# Fitting a minibinder to a DNA transformation protein

The target is a DNA transformation protein from Hydrocarboniphaga, or possibly one domain of it. Its site spans several strands and nearby loops and helices, mixing tyrosines and hydrophobic side chains with arginines.

Target sequence: MSTPESGALVARFRELLAADLGPIDTRRAYGAHGLYRAGLMIGLVQDGVLYLKADEQSRASFAEAGLEAFQYGSSPQRRVRLSYFKAPPRLLDDRDEATVWAQRACEAALRTRPANRRI

The starting binder, a helical protein of 68 residues: MEREYSEEEIEEILAEFREMMREARENPGDRMLRDLAYAFMLDYPRVARRYRGEFEEIAREAERLARQ

Computed backbone of the complex, before any changes:
């Protein structure tokens, strides 16, 4: 079990993107860290890997880059594949690119927010 | 139309979400389960229509636990 890499990645994400996105909250569960902006989950970190929220409009960007979807589960037969996709490698080494991808995740989260959620 | 999960696969996925619910009860304040359940319902709308009550129950319970 190793969370230092995940914790460092979470801290880097928050530090790098707070100026453009505003405060980013985090929650830890299931061996992962959820990343929240304005109450919406925009990404998560698991085992040192950052995943970003996608929707039908943004999936092409991840698919064109060959980035895999997040999977959760206790075994391969029970894995739940969700619309969070790996961020490009070394994304957080390039602030401009990180901002583009994080804003895309924020927009996807807004477009897919639960219907009973208001401002 | 995209292929969706079979009923057997859905029952296994529900079991996984229920296992996460047991873990969430042991770690109050976790709002990730609610968000993951909603993401699943949005990602697989045909499945969600067939099993709507079960996934909504999971999401509501996860939300209650997250408020603690």
């Amino acid at each position: 079990m190793s969370t230092p890499e995940s914790g460092a990645l979470v801290a880097r994400f928050r530090e790098l993107l707070a100026a453009d996105l505003g405060p980013i909250d985090t929650r830890r569960a299931y061996g992962a860290h959820g990343l929240y902006r304005a109450g919406l989950m925009i990404g998560l970190v698991q085992d040192g890997v950052l995943y970003l929220k996608a929707d039908e409009q943004s999936r092409a960007s991840f698919a064109e880059a060959g980035l895999e979807a997040f999977q959760y589960g206790s075994s391969p037969q029970r894995r739940v594949r969700l619309s969070y996709f790996k961020a490009p490698p070394r994304l957080l080494d390039d602030r401009d690119e990180a901002t583009v991808w994080a804003q895309r995740a924020c927009e996807a989260a807004l477009r897919t927010r639960p219907a009973n959620r208001r401002i | 139309m995209e292929r969706e999960y079979s009923e057997e696969e859905i029952e296994e996925i529900l079991a996984e979400f229920r296992e996460m619910m047991r873990e969430a009860r042991e770690n109050p304040g976790d709002r990730m389960l609610r968000d993951l359940a909603y993401a699943f319902m949005l990602d697989y709308p045909r499945v969600a229509r067939r099993y709507r009550g079960e996934f909504e129950e999971i999401a509501r319970e996860a939300e209650r636990l997250a408020r603690q």

Every structure and outcome here is computed rather than measured. Each step mutates the parent, the best design so far, which is replaced only when a variant beats it. Target residues are labelled as such; all others belong to the binder.

## The face of helix 2

Step 1 changes Leu36 to Asp and Asp43 to Glu. Leu36 rests against target Leu82, while Asp43 hydrogen-bonds to target Ser83. Relative to the parent, the pair seems to leave predicted complex formation about the same. The binder adopts a different pose, with Asp36 against target Pro114 and Glu43 salt-bridged to target Arg117, so the tie says little about the original arrangement.

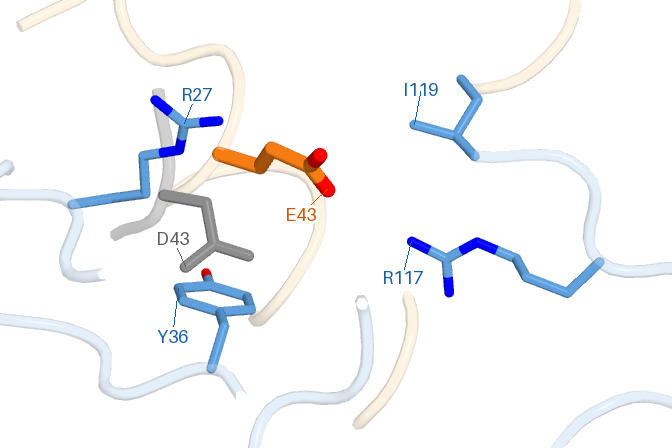
Asp43 to Glu near target Arg27, Tyr36 and Arg117, with the old side chain gray, the new one orange and target residues blue. Only one of the repeated predictions is pictured each time, with dashes for its possible hydrogen bonds; only those that persist from model to model count as bonds in the text.

Step 2 changes Leu36 to Ala, shortening the side chain that meets target Leu82. The variant loses on predicted affinity. No reliable pose emerges, suggesting that leucine's bulk supports the original arrangement.

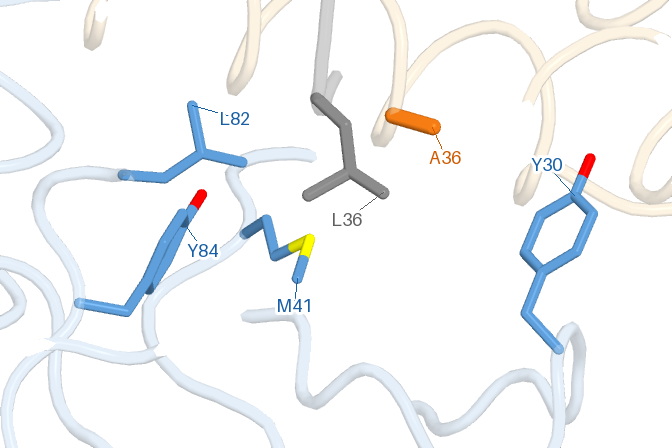
Leu36 to Ala near target Met41, Leu82 and Tyr84.

Step 3 combines Ala15 to Arg with Phe40 to Asn. Ala15 grazes target Arg78, and Phe40 covers target Val80 and Leu82. The predicted call: worse. The binder's placement becomes uncertain. Lost hydrophobic cover could be responsible, as could bringing two arginines together.

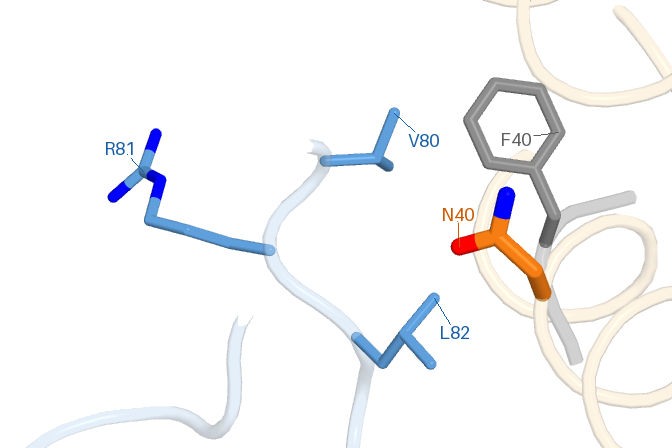
Phe40 to Asn near target Val80, Arg81 and Leu82.

## Helix 1 and the N-terminus

Step 4 changes Glu23 to Val, where the glutamate leans on target Tyr30. If this mutation were made, binding would be expected to stay about the same. Valine keeps that contact, which apparently does not require a negative charge.

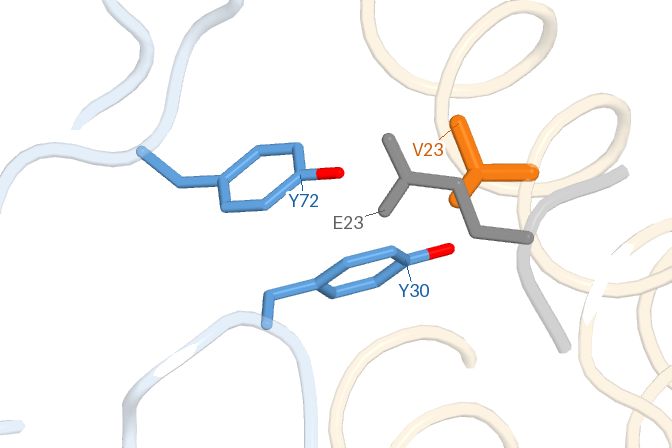
Glu23 to Val near target Tyr30 and Tyr72.

Step 5 changes Met1 to Phe and Glu23 to Arg. Met1 has no consistent partner, and Glu23 touches target Tyr30. Following these mutations, the complex shows improved predicted binding, and both carry forward. Phe1 nestles against target Arg81, Leu82 and Phe85, while Arg23 keeps the old contact and hydrogen-bonds to target Tyr72. The ring may anchor a loose terminus, but neither mutation can be credited alone.

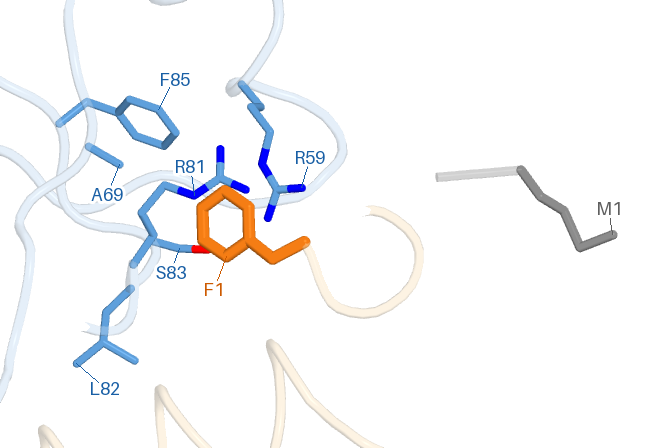
Met1 to Phe near target Arg81, Leu82 and Phe85.

Step 6 changes Glu12 to Leu and Glu16 to Asn. Both glutamates touch target Arg78; Glu16 also meets target Gly73 and Val80 and hydrogen-bonds to target Ser74. The pair strengthens the modelled association and joins the parent. Leu12 lies across target Arg78 and Val80. Asn16 touches target Tyr72 and Val80 and hydrogen-bonds to the backbone of target Arg78. Together, nonpolar packing and a short amide may fit this loop better than two acids.

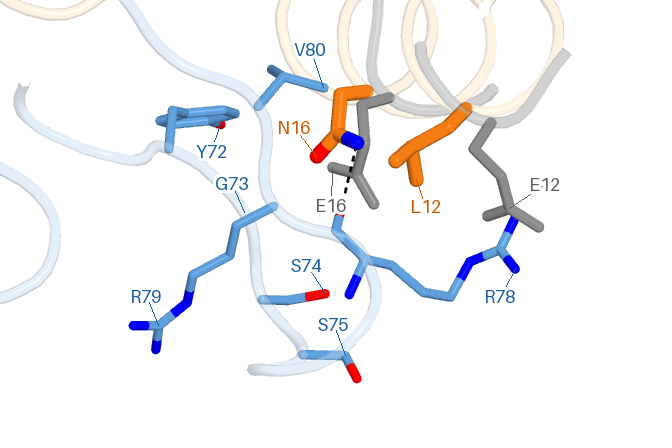
Glu12 to Leu and Glu16 to Asn near target Tyr72, Arg78 and Val80.

## Across the target's strands and loops

Step 7 changes Arg23 to Phe and Met32 to Asn. Arg23 touches target Tyr30, while Met32 covers a strand patch of target Ala29, Ala32, His33, Gly34 and Met41. The pair seems to strongly disfavor predicted complex formation. No dependable pose remains. A short polar group probably suits that largely nonpolar patch poorly, though losing Arg23 may also matter.

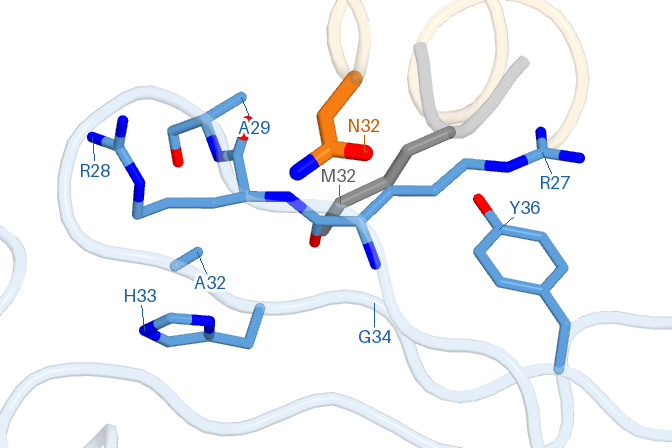
Met32 to Asn near target Ala29, Ala32, His33 and Gly34.

Step 8 changes Tyr44 to Gln, in the loop after helix 2, where the tyrosine hydrogen-bonds to the backbone of target Arg81. The variant loses heavily on predicted affinity. Its placement is unresolved. Glutamine can form hydrogen bonds too, but probably lacks the necessary reach and rigidity.

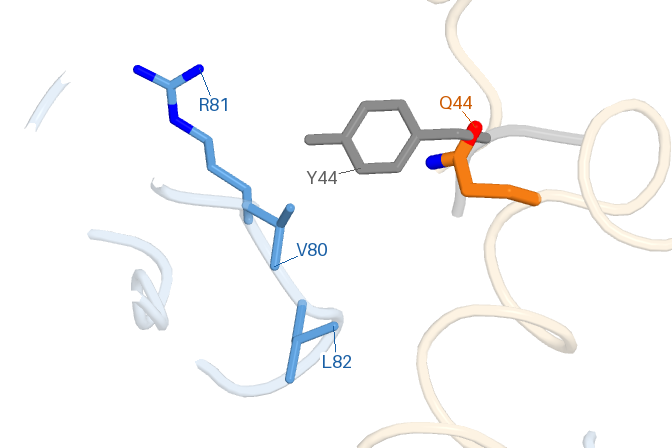
Tyr44 to Gln near target Val80, Arg81 and Leu82.

Step 9 changes Leu12 to Met and Leu36 to Val. Leu12 contacts target Arg78 and Val80, and Leu36 now meets target Met41. The predicted call: much worse. No convincing pose appears. Both replacements are hydrophobic, so shape probably matters at one or both positions.

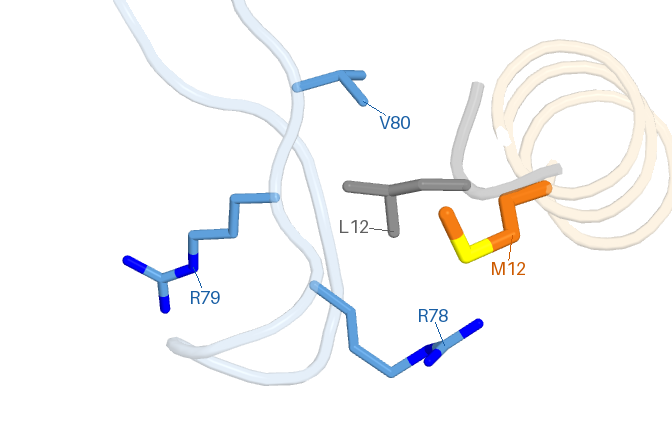
Leu12 to Met near target Arg78, Arg79 and Val80.

Step 10 changes Asn16 to Gln, lengthening the amide that touches target Tyr72 and Val80 and bonds to the backbone of target Arg78. With this mutation, binding would be expected to suffer. Gln16 keeps the hydrogen bond but leaves target Tyr72, and Leu12 loses target Val80. The extra carbon may disturb the surrounding packing.

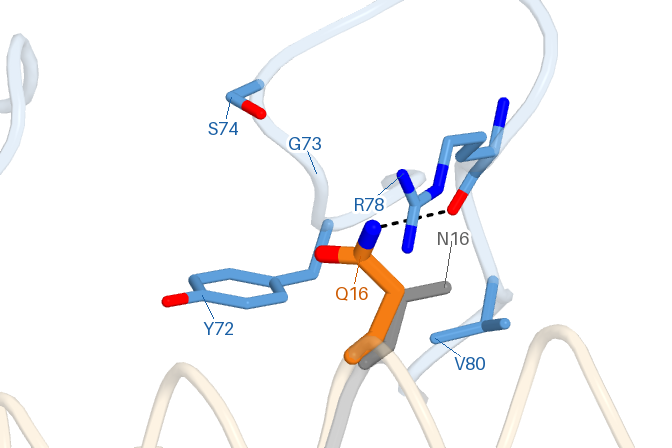
Asn16 to Gln near target Tyr72, Arg78 and Val80.

Step 11 changes Phe1 to Met and Asn16 to Glu, restoring two starting residues. Phe1 touches target Arg59, Arg81 and Leu82; Asn16 contacts target Tyr72, Arg78 and Val80. Following these reversions, the complex shows impaired predicted binding. Met1 finds no lasting partner, while Glu16 regains hydrogen bonds to target Ser74 and a salt bridge to target Arg78. Those bonds apparently cannot offset what the pair gives up.

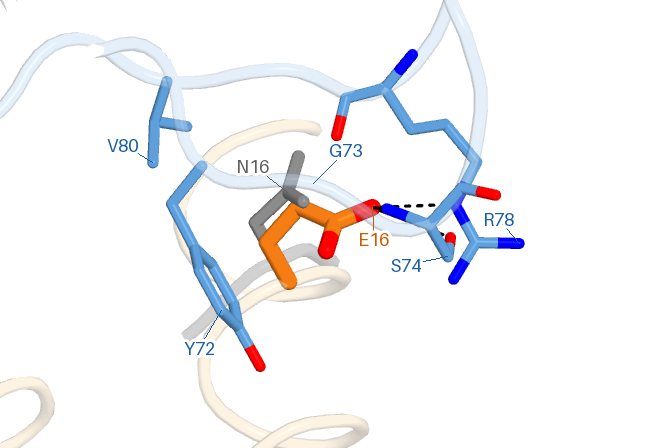
Asn16 to Glu near target Tyr72, Ser74 and Arg78.

## The margins: helices 3 and 4

Step 12 changes Arg67 to Ser in helix 4, where the arginine has no stable target contact. The mutation greatly strengthens the modelled association and carries forward. Ser67 has no stable contact either. Elsewhere, Leu36 gains target Tyr84, Tyr38 leaves target Arg113, and Asp43 loses a hydrogen bond to target Ser83. These shifts do not explain the gain, though removing positive charge near an arginine-rich target might help.

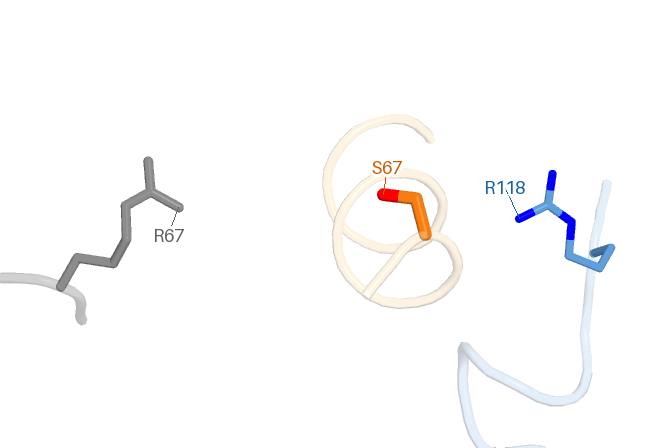
Arg67 to Ser near target Arg118.

Step 13 changes Arg49 to Lys in helix 3, another position without a regular target partner. The swap seems to strongly disfavor predicted complex formation. Lys49 also lacks a partner, while Phe1 loses target Ser83, Leu36 loses target Met41, and both Arg34 and Asp35 approach target Arg117. The effect may be indirect, but its cause is unclear.

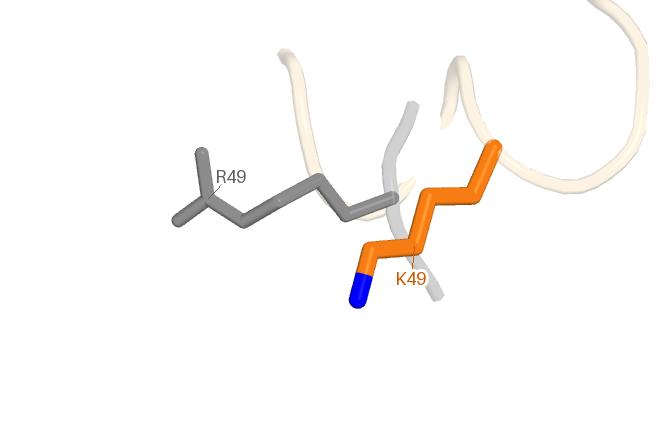
Arg49 to Lys, with no target residue close enough to draw.

## Along helices 1 and 2

Step 14 changes Arg23 to Met, where the arginine now only brushes target Tyr72. The variant loses by a wide margin on predicted affinity. Met23 settles against target Tyr30, Asp43 loses its salt bridge to target Arg59, and Arg34 and Asp35 again approach target Arg117. Local contacts do not explain so large a drop, particularly since valine matches glutamate in an earlier parent.

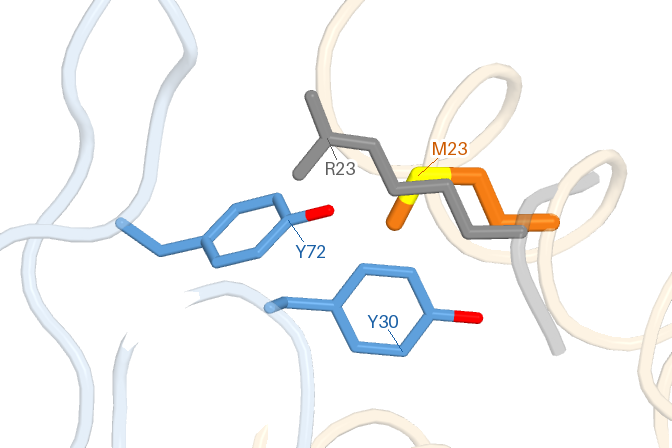
Arg23 to Met near target Tyr30 and Tyr72.

Step 15 changes Glu19 to Ile and Asp43 to Tyr. Glu19 skims target Tyr72. Asp43 salt-bridges to target Arg59, touches target Leu82 and bonds to the backbone of target Ser83. The predicted call: much worse. The binder cannot be placed reliably. A bulky neutral ring probably disrupts the aspartate's polar network, although Ile19 may contribute.

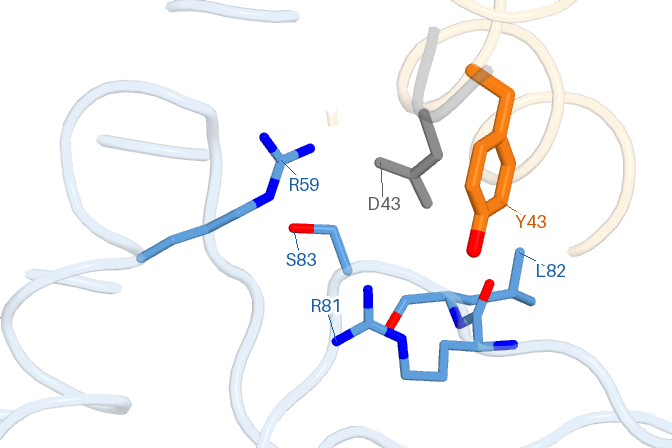
Asp43 to Tyr near target Arg59, Leu82 and Ser83.

Step 16 changes Leu36 to Ile and Ala39 to Asp. Leu36 sits against target Met41 and Tyr84, while Ala39 just reaches target Lys53 and Tyr84. If both were made, predicted binding would be severely compromised. Asp39 salt-bridges to target Lys53 and hydrogen-bonds to target Tyr84, but Ile36 keeps only target Met41, and Asp43 loses packing against target Leu82 and Ser83. Burying a charge or altering side-chain branching may cost more than the new bonds repay.

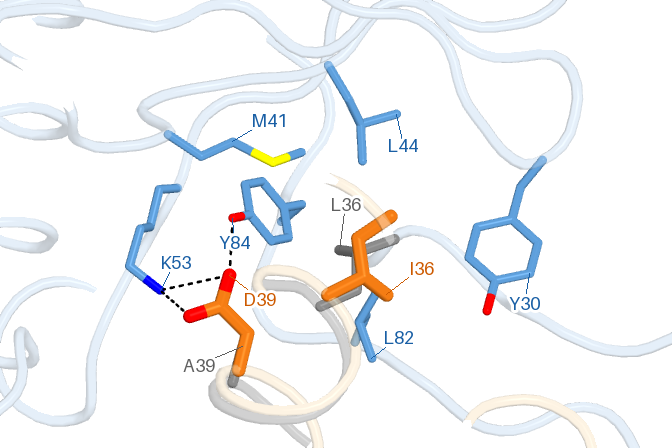
Leu36 to Ile and Ala39 to Asp near target Met41, Lys53 and Tyr84.

Step 17 changes Met20 to Ala and Met32 to Phe. Met20 touches target Tyr72, and Met32 covers the strand patch around target Gly34. Following these mutations, the complex shows improved predicted binding, and both are kept. Ala20 still meets target Tyr72, which Phe40 now reaches too. Phe32 retains the patch, adds target Arg27 and hydrogen-bonds through its backbone to target Tyr36. A flat ring may suit these strands while alanine makes room nearby, but their contributions cannot be separated.

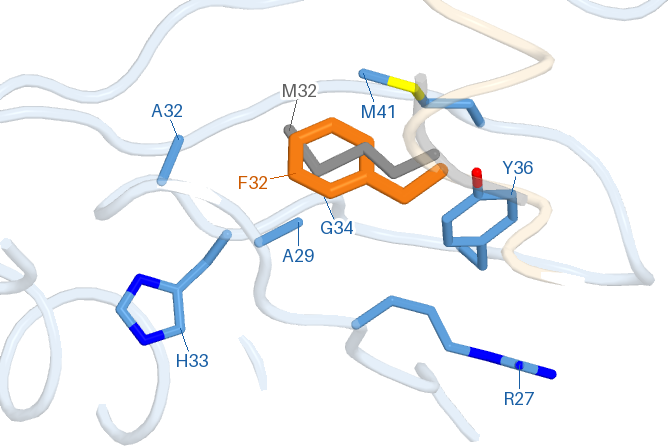
Met32 to Phe near target Arg27, Ala29, Gly34, Tyr36 and Met41.

## The whole interface

Step 17 yields the best design, predicted to bind far better than the start. It carries Met1 to Phe, Glu12 to Leu, Glu16 to Asn, Met20 to Ala, Glu23 to Arg, Met32 to Phe and Arg67 to Ser.

Final sequence: FEREYSEEEIELILANFREAMRRARENPGDRFLRDLAYAFMLDYPRVARRYRGEFEEIAREAERLASQ

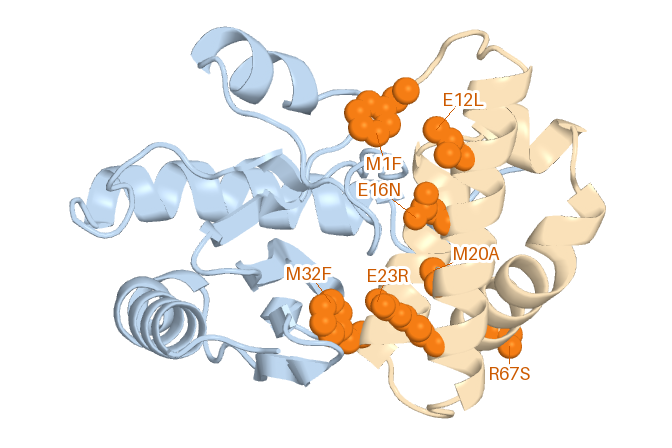
The final complex, with the target pale blue, the binder pale orange and side chains that differ from the start as orange spheres.

The predictions favor well-fitted hydrophobic side chains: Phe1 and Phe40 around target Leu82, Leu12 against target Val80, and Phe32 on the strand patch, accompanied by a small Ala20. Most of this evidence comes from paired mutations.

Among polar contacts, they favor a short amide at 16 and tyrosine at 44, both bonding to the target's backbone, and a small acid at 43 beside target Arg59 and Ser83. They also favor keeping Arg23, Leu36 and Arg49, and serine over arginine at 67, although the final contacts do not fully explain these preferences.

They argue against small polar residues at 32 or 40, a bulky ring at 43, and salt bridges gained at the expense of packing. Even conservative swaps deserve caution, since glutamine at 16 and lysine at 49 each weaken predicted binding.